The target was L-2,4-diaminobutyric acid acetyltransferase from Acidimicrobiia.

Target sequence: MRRDAAEMWRLARKSVDPNSPYSYLMLEEYFSDTCAVAELDDEMVGFVTGFRPFSHPETLFIWQIAVDESTQGMGIAGQLLDHVVKRPHVPRLRYLEATVTPSNEQSIRLFRGFARRWETECVEEELFADSDFPDDTSDNHEAEVRFRIGAL

Starting minibinder sequence: MRIRQLRNNGNGSSSSYLIMAGGDAVAVKLTLNEDDQVEMKIYLIFPDGTRSDEVFREDVEDEEEADEVAEEMIEWAKENIEELIEEAR

Computed backbone of the complex, before any changes:
């Protein structure tokens, strides 16, 4: 087992809704070029995961960003995004995308701030309505808004 | 504080992800290697955990051509991925 995948899962449990441990192993194995970790004193304090959709590969889709509660307010999430986007991708990236629920004010500020720092556009559009999620569960899933940032 | 890539992969690249009906998965990774080639690796991942790898390489003269060639290789992969999956089964 690779150590980064296990540490990402451990951090996700504390700060976001974690995916299965298997998903982090897959990200580490196949998608490491679009993922990054942040360390403080040799401890993982944050990560970003993402991939380039096959249907529109000019885009980097951000799947998760997690930052340890004790280190929030240090700009770690923004630095993680910058690090991944600045890598020498082939073909080059033109857009960064994420889906964000309207109640997630921290992520909304993160992505709007990223667009401002990169002096580019941030287009926000509902991608999934709350009614698009299965109604056979008591999960009260919010709509998901797509943030599309670019050209980078 | 330090920010770094995940340790399992060191070279710049792009990856795409496609989940197929029946649980198949496809990962596509492109890099510009040290021999001035755009290298596209296609990983075909089947539900029982077995994997088949396909590797394609195209020579390029510079980074601008690398982007163009990479885009063409991705379009080829989109058009041929189902055949590649069937041949690897």

All structures and binding effects here are model predictions, so experiments could show something different.

## Step 1: I74L

The I74L swap, in the binder's first helix, likely left engagement with the target steady. Leucine packed against the same target residues as isoleucine had: Phe54, Pro57 and Pro91. The two side chains are equally sized and both nonpolar, which probably made them interchangeable on this greasy patch. The starting design remained the current lead.

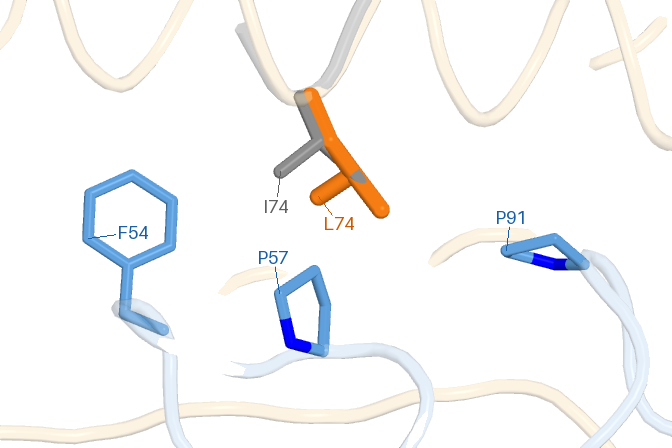
I74L is shown with target Phe54, Pro57 and Pro91, with the old side chain in gray, the new one in orange and target residues in blue. The close-ups each come from a single predicted structure, whose polar contacts are dashed; the discussion ignores those that don't recur across predictions.

## Step 2: N8R

With N8R, in the loop after the binder's first strand, predicted recognition of the target about equalled that of the current lead. Asn8 had only grazed target Glu28 and Glu29. Arginine lay against both of them and Ser32, and formed a salt bridge with Glu29. It also came close to the target's positively charged Arg3, so repulsion may have cancelled the gain. The swap was not kept.

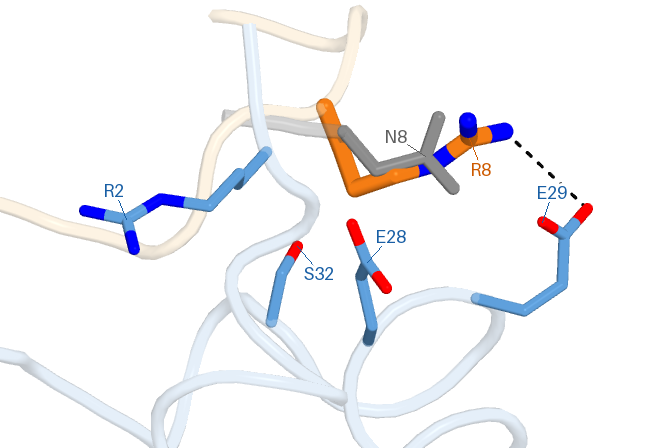
N8R is shown with target Arg2, Glu28, Glu29 and Ser32.

## Step 3: I3F

I3F, in the first strand, made the binder stickier toward the target in the model. Ile3 had nestled against target Ala38, Gln79, Leu80 and His83, where a strand and a helix meet. Phenylalanine kept all of those partners and added a hydrogen bond from its backbone to His83. Elsewhere, binder Met1 reached target Leu40 and Val45, and binder Ser14 made a backbone hydrogen bond with target Pro88.

The larger ring probably filled this partly nonpolar site more fully. The I3F design became the current lead.

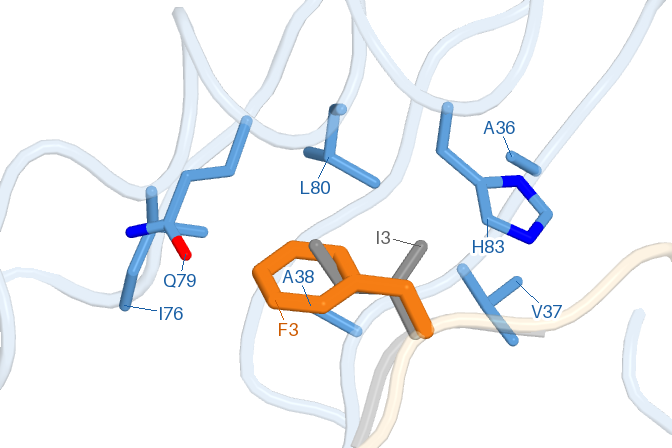
I3F is shown with target Ala38, Gln79, Leu80, His83 and their neighbors.

## Step 4: R7G

The loop swap R7G likely brought no real change in engagement. Arg7 had rested on target Met1 and Asp4 and formed salt bridges with Asp4 and Glu39. Glycine retained only the backbone hydrogen bond to Asp4, while neighboring binder Leu6 gained packing on target Leu27 and a backbone hydrogen bond with Cys35.

Either those gains compensated or the salt bridges were worth little, as is common for charge pairs exposed to water. Arg7 stayed.

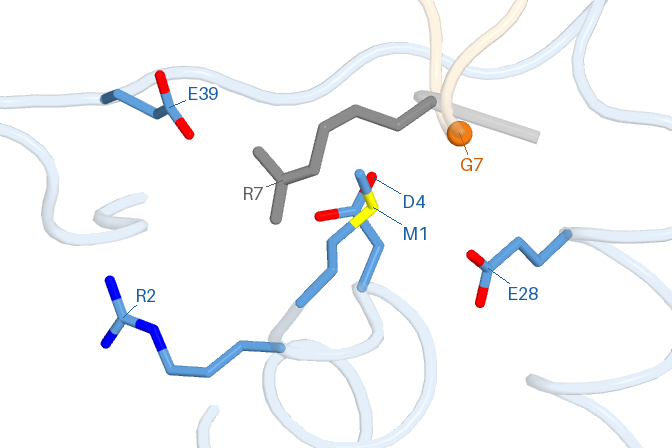
R7G is shown with target Met1, Asp4 and Glu39 among the nearby residues.

## Step 5: L30W

In the L30W variant, altered in the third strand, predicted recognition was far poorer than in the current lead. Leu30 had just brushed target Val90 and Pro91, and tryptophan was equally marginal against Pro57 and Val90. Elsewhere, the binder lost its links from Phe3 to target His83, Ser13 to Pro88 and Ser14 to Asp33.

The local contacts don't explain so large a drop, though the bulky ring may have disturbed the binder's own packing. The swap was discarded.

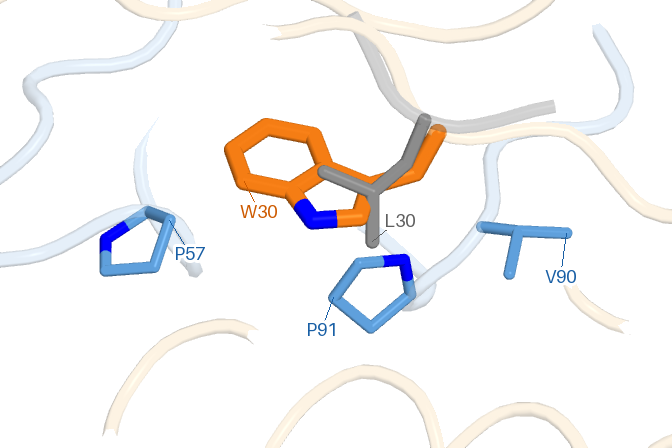
L30W is shown with target Pro57, Val90 and Pro91.

## Step 6: Y17K

Y17K, in the second strand, left the binder less sticky by prediction. Tyr17 had packed on target Arg52, Phe54 and Pro57, and hydrogen bonded to Arg52 and the backbone of Val90. Lysine gave up all of this and instead lay against target Tyr30 and Phe31, with a hydrogen bond to the Tyr30 backbone.

Tyrosine offers both a flat surface and a hydroxyl group. A flexible, positive chain probably could not replace that combination, especially beside an arginine. Tyr17 was retained.

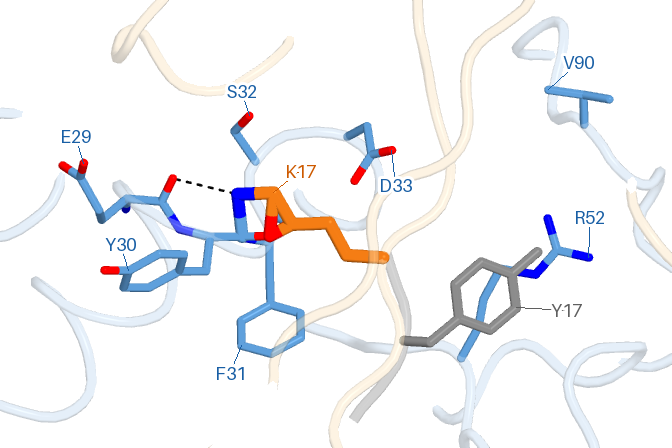
Y17K is shown with target Tyr30, Phe31, Arg52, Val90 and nearby residues.

## Step 7: R4I

With R4I, in the first strand, predicted engagement faded sharply. Arg4 had formed salt bridges with target Asp4 and Glu39, packed on Val37 and Glu39, and paired its backbone with Val37.

The model could not place the variant on the target with confidence, so the isoleucine's contacts are unknown. A plausible reading is that the positive charge between two acidic residues helped anchor this strand. The current lead was unchanged.

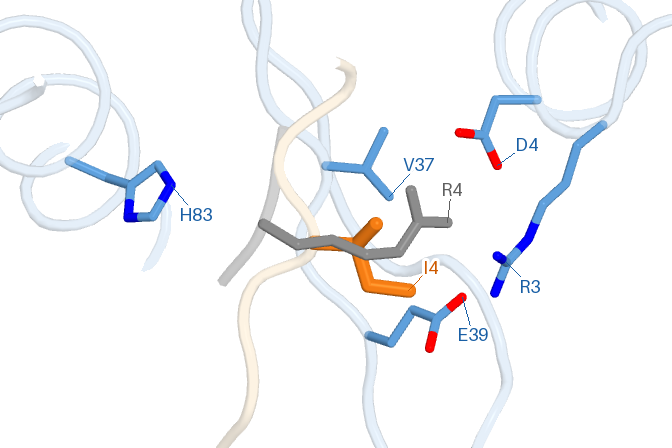
R4I is shown with target Asp4, Val37, Glu39 and their neighbors.

## Step 8: R7K

Recognition in the R7K variant was computed to be on a par with the current lead. Lysine preserved the backbone hydrogen bond to target Asp4, but traded arginine's salt bridges with Asp4 and Glu39 for one with Glu29, and leaned on Glu28.

Since glycine had also been tolerated, this loop position seemed to depend little on its side chain. The swap was not carried forward.

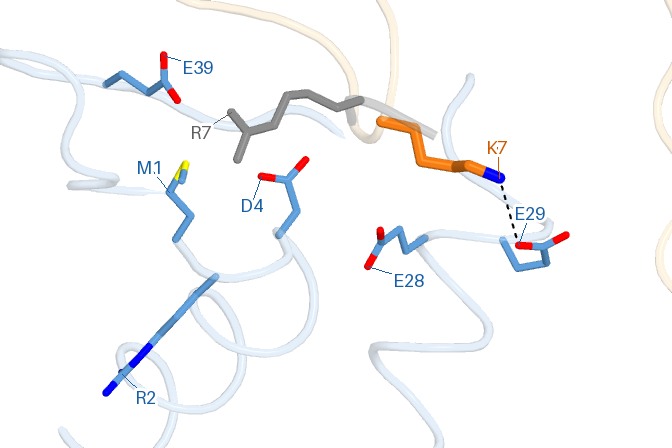
R7K is shown with target Asp4, Glu28, Glu29 and Glu39 among the surrounding residues.

## Step 9: R51Y

R51Y, in the fifth strand, reduced the binder's modelled stickiness. Arg51 had both packed on target Tyr30 and hydrogen bonded to it, whereas the new tyrosine made only glancing contact. Arginine's long, flexible chain probably reached a partner that a stiff ring could not, so an aromatic neighbor was no guarantee of stacking. Arg51 stayed.

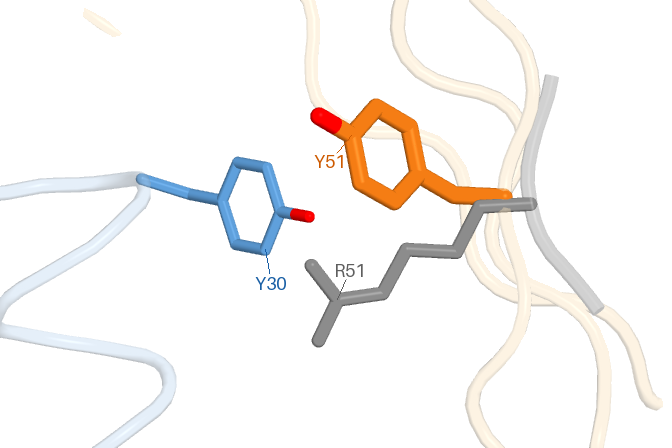
R51Y is shown with target Tyr30.

## Step 10: D67R

The D67R swap, in the first helix, likely weakened engagement by a wide margin. Asp67 had packed on target Pro91 in the current lead, and in the starting model it had also formed a salt bridge with Arg92. The new arginine left Pro91 and lay against Arg92, bringing two positive charges together.

Repulsion is the natural explanation, and contacts were also lost at binder Phe3, Ser13 and Ser14. The swap was dropped.

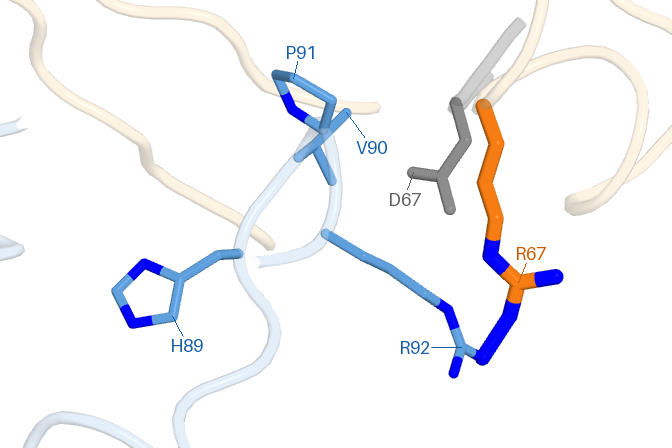
D67R is shown with target His89, Val90, Pro91 and Arg92.

## Step 11: S13L

For S13L, in the loop before the second strand, predicted recognition fell below that of the current lead. Ser13 had sat against target Pro88 and Val90. Leucine touched both and added His89, while the backbone hydrogen bond from binder Phe3 to target His83 disappeared.

The extra contact evidently did not help, perhaps because a long, branched side chain crowded the two loops where they met. The swap was not kept.

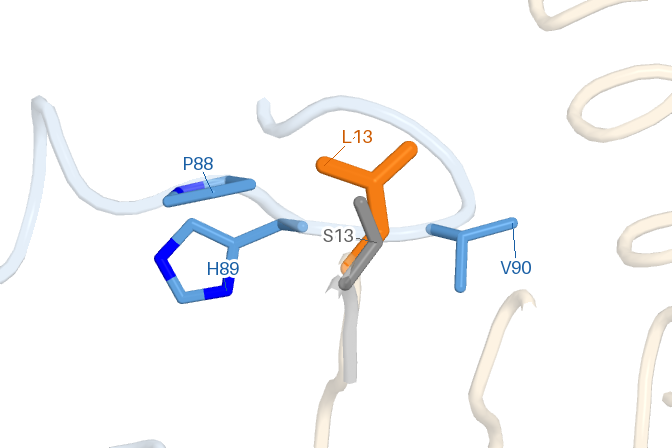
S13L is shown with target Pro88, His89 and Val90.

## Step 12: I74F

I74F made the binder less sticky in the model. Phenylalanine met the same target residues as isoleucine, namely Phe54, Pro57 and Pro91. However, binder Ser13 lost its packing on target Val90, and Ser14 lost packing on Asp33 and its backbone hydrogen bond with Pro88.

Given that leucine had been tolerated on this helix, the ring may have been too large and shifted the binder. Ile74 was retained.

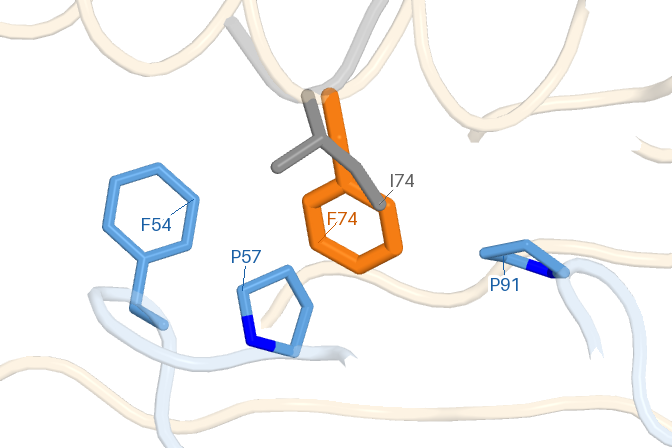
I74F is shown with target Phe54, Pro57 and Pro91.

## Step 13: A77Q

With A77Q, a turn further along the helix, engagement likely dropped steeply. Alanine and glutamine both packed on target Phe54, but the variant lost the same Ser13 and Ser14 contacts as in the previous step.

A methyl group suits a close approach to an aromatic ring. The longer, polar glutamine probably lacked room and had no good hydrogen bonding partner there. The current lead kept Ala77.

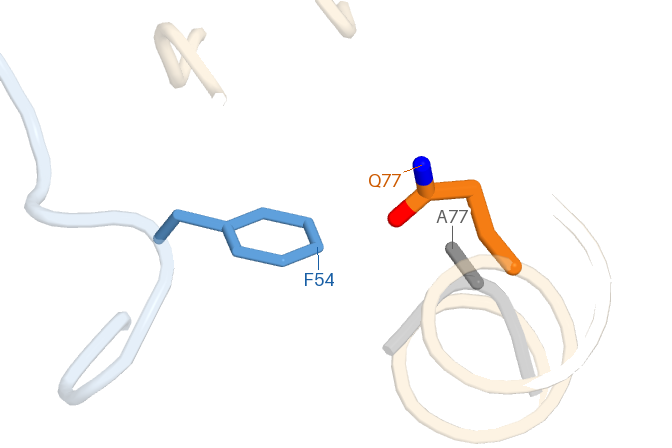
A77Q is shown with target Phe54.

## Step 14: S15Q

In the S15Q variant, changed in the second strand, modelled recognition was poorer than in the current lead. Ser15 had hydrogen bonded to target Arg52 and His89 and, through its backbone, to Asp33. Glutamine held on to Arg52 and reached Val90, but lost Asp33 and His89. Next door, binder Ser14 lost its backbone bonds to target Pro88 and His89.

This network seemed to need a short polar side chain that let the backbones stay close. Ser15 stayed.

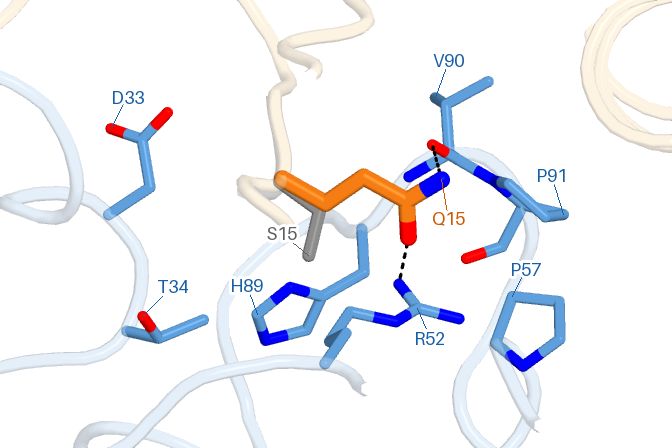
S15Q is shown with target Asp33, Arg52, His89, Val90 and nearby residues.

## Step 15: S13P

S13P was predicted to make the binder stickier. Proline packed on target Pro88 and Val90, just as serine had. Binder Ser14 gained side-chain and backbone hydrogen bonds to target Arg87, and Tyr17 gained packing on Pro91. A few contacts went, including binder Ile74 with target Pro91 and the Phe3 backbone bond to His83, which was therefore apparently dispensable.

Unlike leucine, proline is compact and restricts the backbone, so it may have held the loop in a favorable shape without crowding it. This design, with both I3F and S13P, became the current lead.

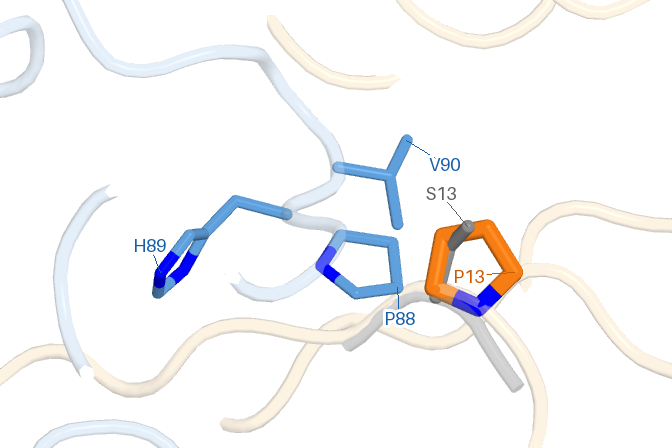
S13P is shown with target Pro88, His89 and Val90.

## Step 16: I74F with Pro13 in place

On this background, I74F likely weakened engagement again. Both isoleucine and phenylalanine packed on target Phe54 and Pro57. Binder Tyr17, however, lost its packing on target Phe54 and Pro91, and binder Arg7 lost its salt bridge with target Asp4.

The ring may have displaced Tyr17 from their shared patch, which fits the earlier hint of a size limit. The swap was discarded.

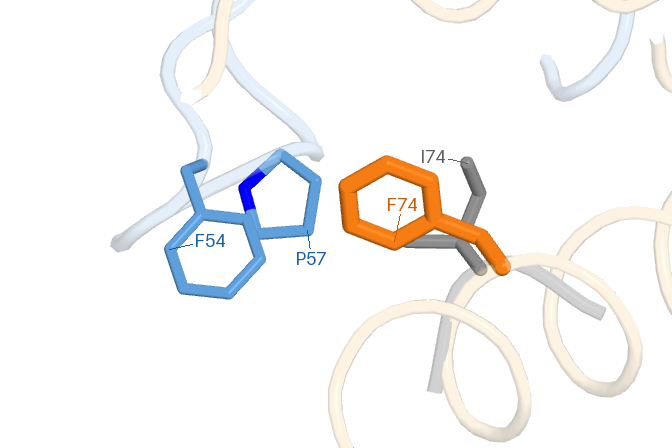
I74F is shown with target Phe54 and Pro57.

## What this target wants

The best design overall carried I3F and S13P. Its predicted binding was far better than that of the starting design, and its interface was modelled with confidence.

Final sequence: MRFRQLRNNGNGPSSSYLIMAGGDAVAVKLTLNEDDQVEMKIYLIFPDGTRSDEVFREDVEDEEEADEVAEEMIEWAKENIEELIEEAR

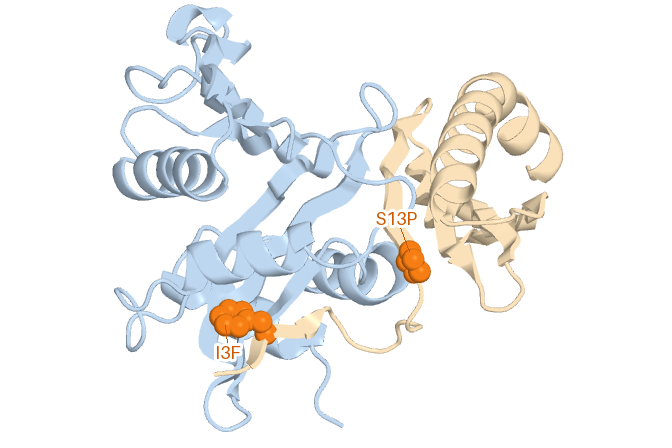
The final complex is shown with the target in pale blue, the binder in pale orange and the side chains changed by I3F and S13P as orange spheres.

On the binder's first strand, the predictions favor an aromatic ring at position 3, against target Ala38, Gln79, Leu80 and His83, and arginine at position 4, between target Asp4 and Glu39. Loop positions 7 and 8 were tolerant, and new salt bridges there brought no predicted benefit.

Around the second strand, they favor a compact, rigid proline at 13 against target Pro88 and Val90, a small hydrogen bonding serine at 15, and tyrosine at 17 against target Arg52, Phe54 and Pro57. Binder Ser14 was never swapped, but its contacts were lost in many of the weaker variants, which suggests preserving it.

On the helix, the predictions favor a medium aliphatic residue at 74, alanine at 77 beside target Phe54, and aspartate at 67 near target Arg92. They also favor keeping binder Leu30 and Arg51. The things to avoid are a positive charge facing target Arg92, loss of the charge at binder position 4, a flexible lysine in place of Tyr17, and extra bulk at binder positions 13, 15, 30, 74 and 77.